Mutating a nanobody against a Bacteroidota response regulator

The nanobody covered a surface of its target, a response regulator from Bacteroidota, where a beta strand lay exposed between helices. This surface offered backbone groups for hydrogen bonding, hydrophobic side chains beside them, and a polar rim.

Target sequence: MKKVKILLVDDDTTYLFITKKILEQQQNVEQINTFMNGLEALTYLKEHSKEENNLPNILFLDLFMPIMDGWEFLDEFKEVKSNHLNKITIYICTSSISPHDVERAKNISSVSGYIIKPISKIKLVDILNQYIN

Starting nanobody: AVQLQASGGGFVQPGGSLRLSCAASGFSLSNKNMGWFRQAPGKEREFVSYINANGGTTYYADSVKGRFTISRDNSKNTVYLQMNSLRAEDTATYYCAKQILLDDDFREEYFAYWGQGTQVTVSS

All structures and outcomes were computed, not measured, with each effect judged by comparing modelled interfaces. Numbering is sequential along each chain, and residues belong to the binder unless marked as the target's.

In the starting design, the first incumbent, Ile100 and Leu102 of CDR3 paired their backbones with that of target Tyr114. CDR1 reached target Thr89 and Ser112, while CDR2 rested on target Gln130.

Candidate 1 carried Lys98Pro and Tyr113Leu in CDR3 and was predicted to weaken binding. Lys98 had hydrogen-bonded to the backbone of target Val111, and Tyr113 to that of target Lys106 and Ser109. The variant could not be placed reliably, perhaps because neither new side chain can donate a hydrogen bond.

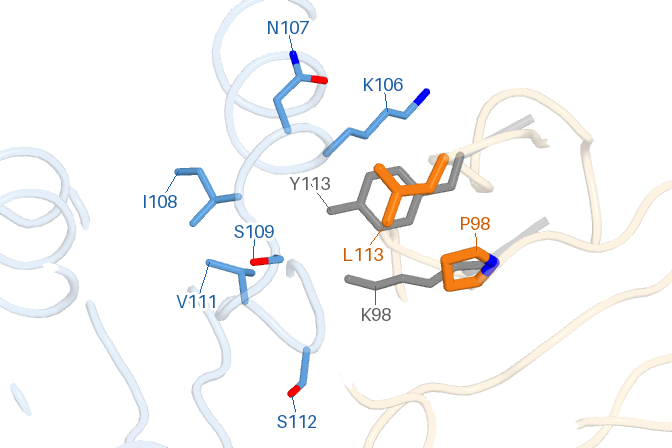
Lys98Pro and Tyr113Leu, with old side chains gray, new ones orange, and target residues including Lys106, Ser109 and Val111 blue. These views use one predicted model apiece and draw its polar contacts as dashes; the text counts only contacts that most of the models share.

With Asn31Lys in CDR1 and Lys98Asn and Leu102Phe in CDR3, candidate 2 fell in predicted affinity. Asn31 had bonded to target Thr89, and Leu102 had nestled against target Tyr91, Gly113 and Ile115. The new contacts were uncertain, but a rigid ring may fit poorly there, and asparagine lacks the reach of Lys98.

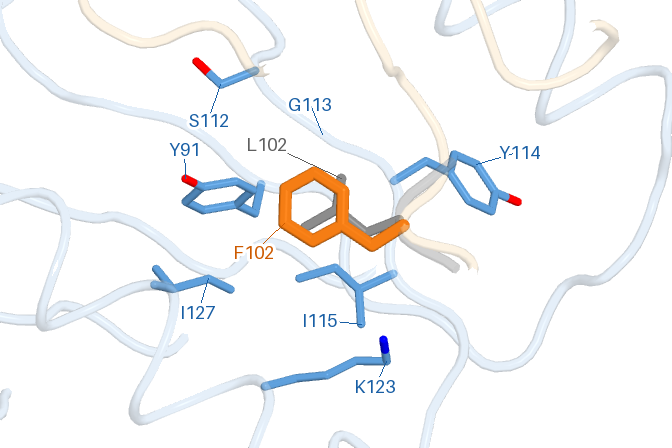
Leu102Phe near target Tyr91, Gly113 and Ile115.

Candidate 3 enlarged CDR3 side chains through Ile100Trp, Ala112Gln and Tyr113Trp, and predicted affinity fell. All three original residues had touched target Lys106. Crowding around it was a plausible cause, though no dependable complex emerged to show this.

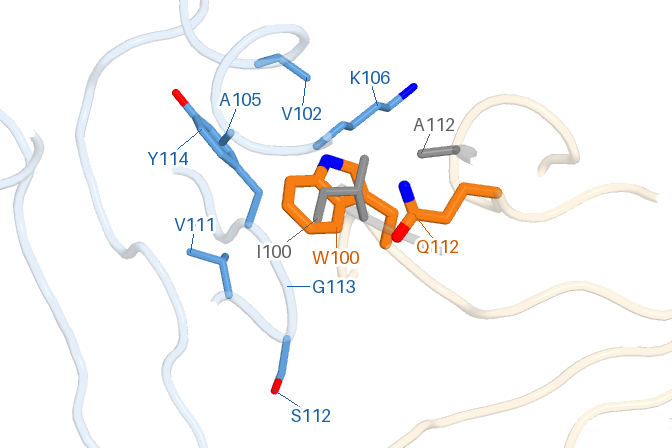
Ile100Trp and Ala112Gln near target Ala105 and Lys106.

Lys98His and Leu102Tyr, in candidate 4, were predicted to weaken binding. Histidine may fall short of the target backbone that lysine reached, and tyrosine brings bulk and a hydroxyl to leucine's largely hydrophobic site. The binder's position was too uncertain to check either idea.

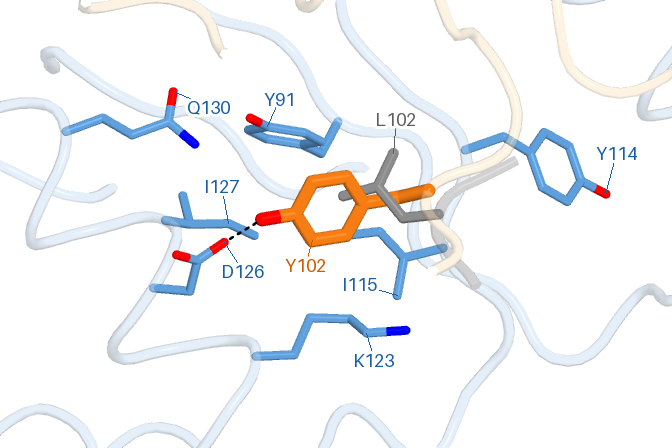
Leu102Tyr near target Tyr91, Ile115 and Lys123.

Candidate 5 combined Ile100Arg, Leu102Met and Tyr113Leu, lowering predicted affinity. Ile100 had lain against target Ala105 and Lys106, where arginine might meet charge repulsion. Leu102's branched shape and Tyr113's hydroxyl were also gone, and the replacements' contacts remained unresolved.

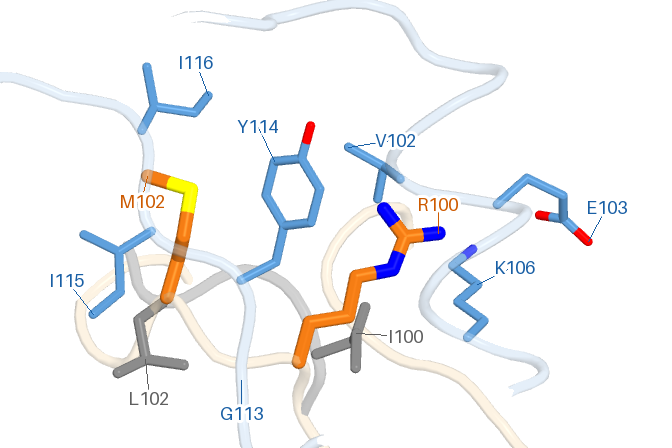
Ile100Arg and Leu102Met, overlaid on the incumbent's pose, near target Lys106, Tyr114 and Ile115.

Predicted affinity also fell for candidate 6, Gln99Ile with Ile100Arg in CDR3. Gln99 had only grazed target Ser112, so the arginine seemed the likelier cause, but the pair was never separated and gave no trustworthy binding geometry.

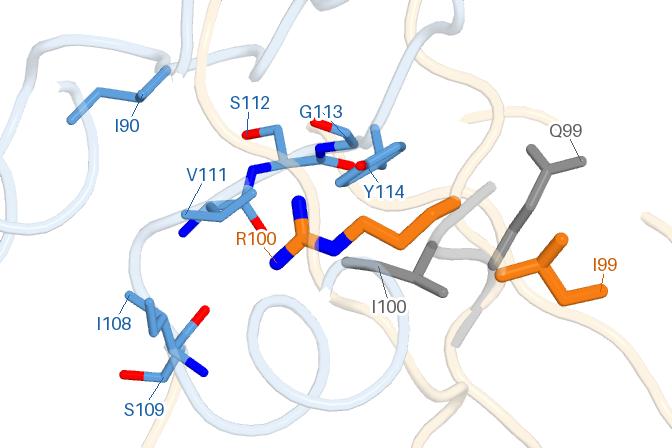
Gln99Ile and Ile100Arg, overlaid on the incumbent's pose, near target Val111, Ser112 and Tyr114.

Candidate 7 carried Asn31Arg and Ile100Met and was predicted to strengthen binding. Arg31 gave up the hydrogen bond to target Thr89 and lay against target Gln130 and Tyr131. Met100 kept isoleucine's packing and backbone pairing while also reaching target Gly113, suggesting that a flexible, unbranched chain suited the site. Nearby, Lys98 shifted its bond from the backbone of target Val111 to that of target Ser112, and Tyr113 lost its bond to target Ser109. Neither mutation could be credited alone, and both passed into the new incumbent.

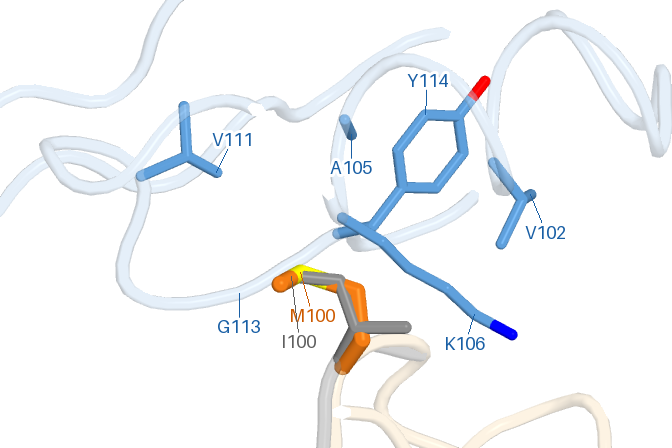
Ile100Met near target Ala105, Lys106, Gly113 and Tyr114.

With Ser28Thr in CDR1, Ala53Thr in CDR2 and Glu109Ser in CDR3, candidate 8 fell in predicted affinity. Position 28 still made no lasting contact, Thr53 rested on target Gln130 as alanine had, and Ser109 kept the bond from its backbone to target Lys106. The contacts did not explain the fall, although losing a negative charge near that lysine may have mattered.

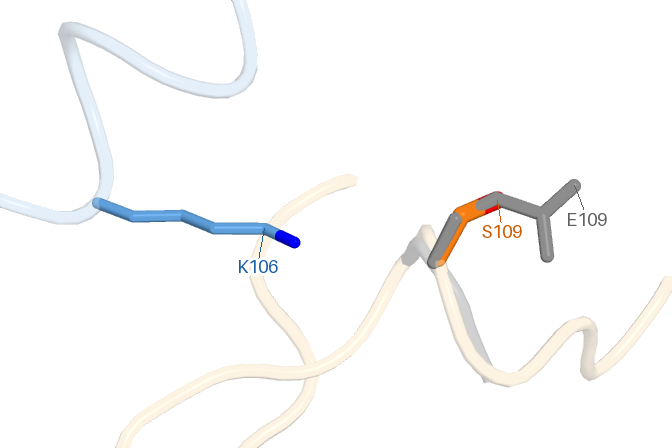
Glu109Ser beside target Lys106.

Candidate 9 joined Asn33Arg in CDR1 to Ala53Thr and Glu109Ser, and was predicted to weaken binding. Asn33 had lacked a steady partner, whereas Arg33 hydrogen-bonded to target Tyr91. Positions 53 and 109 kept their contacts, leaving the decline unexplained. An added hydrogen bond did not guarantee a better design.

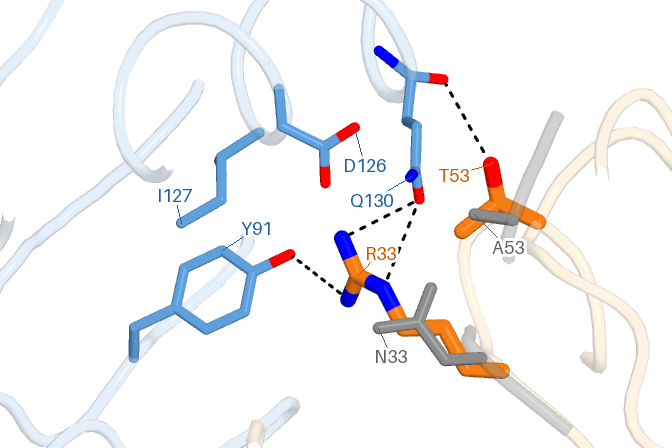
Asn33Arg and Ala53Thr near target Tyr91, Asp126 and Gln130.

Arg31Val, Ala53Ser and Leu101Phe, one in each CDR, made candidate 10, whose predicted affinity fell sharply. Arg31 and Ala53 had both touched target Gln130, and Leu101 had lain on target Val102 and Tyr114. No reliable arrangement was found, possibly because valine lacked arginine's reach or phenylalanine fitted leucine's site poorly.

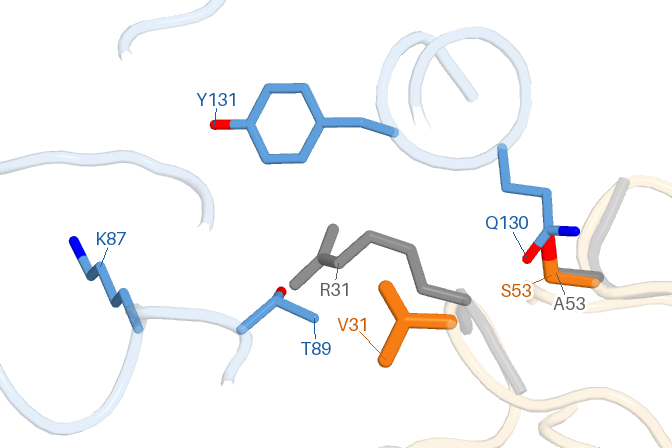
Arg31Val and Ala53Ser, overlaid on the incumbent's pose, near target Thr89, Gln130 and Tyr131.

Candidate 11, Asn33Thr with Ala112Val, was predicted to weaken binding greatly. Asn33 had no stable target contact to lose, while Ala112 had sat against target Lys106. The beta-branched replacements might have crowded that lysine or reshaped the loops, but the complex was too uncertain to tell.

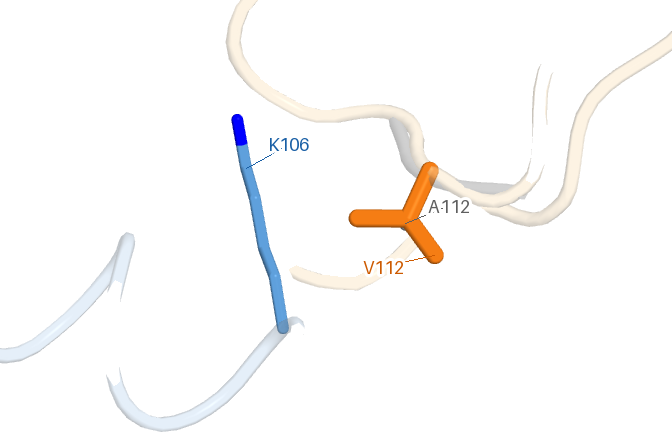
Ala112Val beside target Lys106.

Candidate 12 changed a stretch of CDR3 with Leu101Phe, Leu102Phe and Asp103Lys, and predicted affinity dropped steeply. In the incumbent, Leu102 fitted among target Tyr91, Gly113, Ile115, Lys123 and Ile127, and Asp103 brushed target Lys123. The variant had no convincing placement. Larger rings may have disturbed the strand pairing, and Lys103 may have repelled the target lysine.

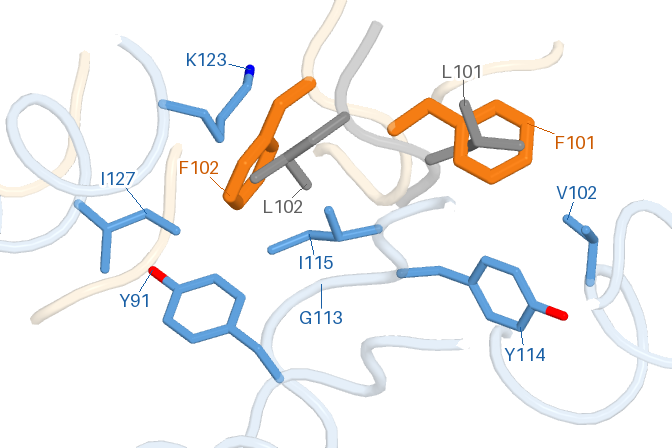
Leu101Phe and Leu102Phe near target Tyr91, Val102, Tyr114 and Ile115.

For candidate 13, Leu102Tyr with Tyr113Glu, much weaker binding was predicted. Tyr113 had only skimmed target Lys106, Ile108 and Ser109 in this incumbent, which cast more suspicion on replacing the well-packed Leu102. The new contacts could not be established, so this remained an inference.

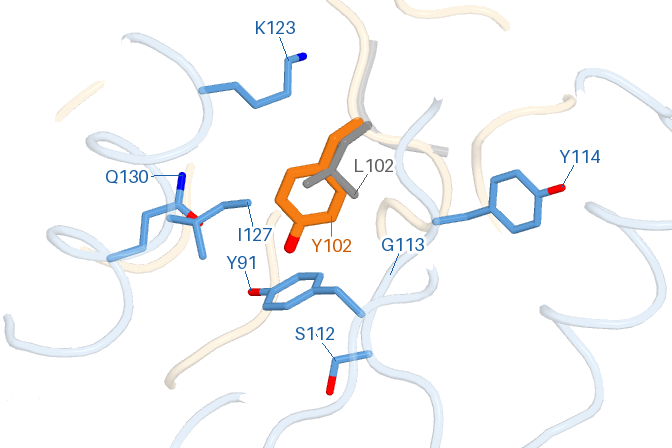
Leu102Tyr near target Tyr91, Lys123 and Ile127.

Candidate 14 combined the reversions Arg31Asn and Met100Ile with Lys32Gln in CDR1, lowering predicted affinity. Asn31 returned from target Gln130 and Tyr131 to target Thr89, and Gln32 touched target Ser112 as lysine had. Ile100 kept its backbone pairing but lacked methionine's contacts with target Ala105 and Gly113. The lost packing may have outweighed a new bond from the Ala53 backbone to target Gln130.

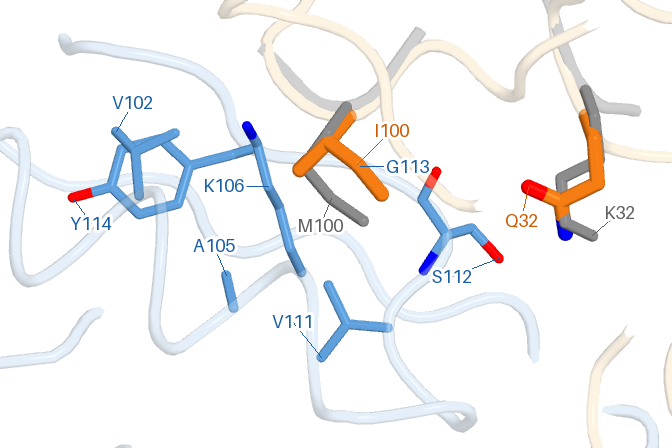
Met100Ile and Lys32Gln near target Ala105, Lys106, Ser112 and Gly113.

Candidate 15 combined Lys32Gln, Asn33Arg and Ala53Thr, and predicted affinity rose sharply. Gln32 retained only a faint contact with target Ser112. Position 33, previously unengaged, now lay against target Tyr91 and hydrogen-bonded to it and to target Gln130. Thr53 also bonded to that glutamine, which alanine had merely touched. Arg31 left target Gln130 and Tyr131 for the backbone of target Asn86, Lys98 returned to that of target Val111, and Met100 added packing against target Tyr114.

The polar network around target Tyr91 and Gln130 plausibly helped, but it seemed to depend on context: candidate 9 also had Arg33 and Thr53, with Glu109Ser instead of Lys32Gln. All three mutations were carried forward as a set.

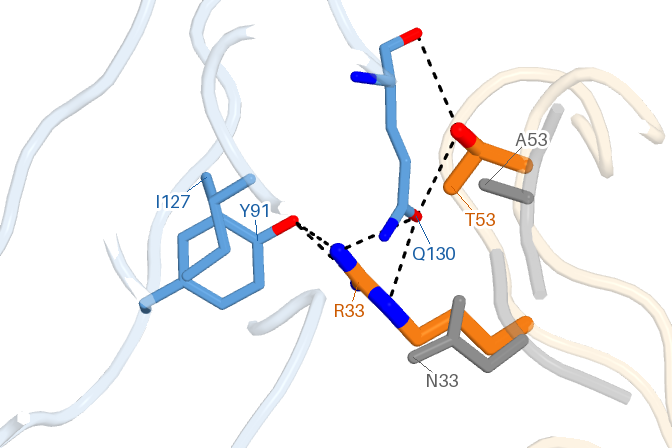
Asn33Arg and Ala53Thr near target Tyr91, Ile127 and Gln130.

Candidate 15 was the best design overall, differing from the start by Asn31Arg, Lys32Gln, Asn33Arg, Ala53Thr and Ile100Met. It was predicted to bind far more strongly than the start, with moderate confidence in its modelled interface.

Final nanobody: AVQLQASGGGFVQPGGSLRLSCAASGFSLSRQRMGWFRQAPGKEREFVSYINTNGGTTYYADSVKGRFTISRDNSKNTVYLQMNSLRAEDTATYYCAKQMLLDDDFREEYFAYWGQGTQVTVSS

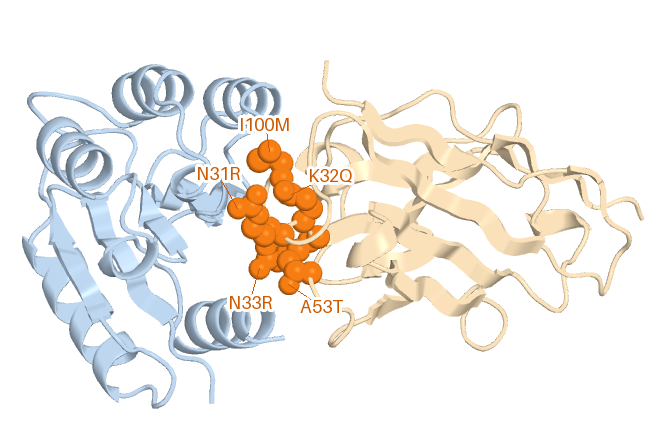
The final complex, with the target pale blue, the binder pale orange, and side chains that differ from the start as orange spheres.

Against this target, the predictions favored a CDR3 that paired its backbone with target Tyr114 and packed with nonaromatic hydrophobic side chains: methionine at 100 and leucine at 101 and 102. Around that core they favored a long hydrogen-bond donor at 98 for the backbone of target Val111, and Glu109, Phe111, a small Ala112 and Tyr113 around target Lys106. At the rim they favored Arg31 for the backbone of target Asn86 to Ile88, Arg33 for target Tyr91 and Gln130, and a small polar Thr53 for target Gln130, alongside Gln32.

The predictions argued against aromatic rings at 100 to 102, arginine at 100, larger residues at 112, serine at 109, and replacing Lys98 or Tyr113. Each of these was tried only with other mutations, so the warnings apply most firmly to the combinations tested.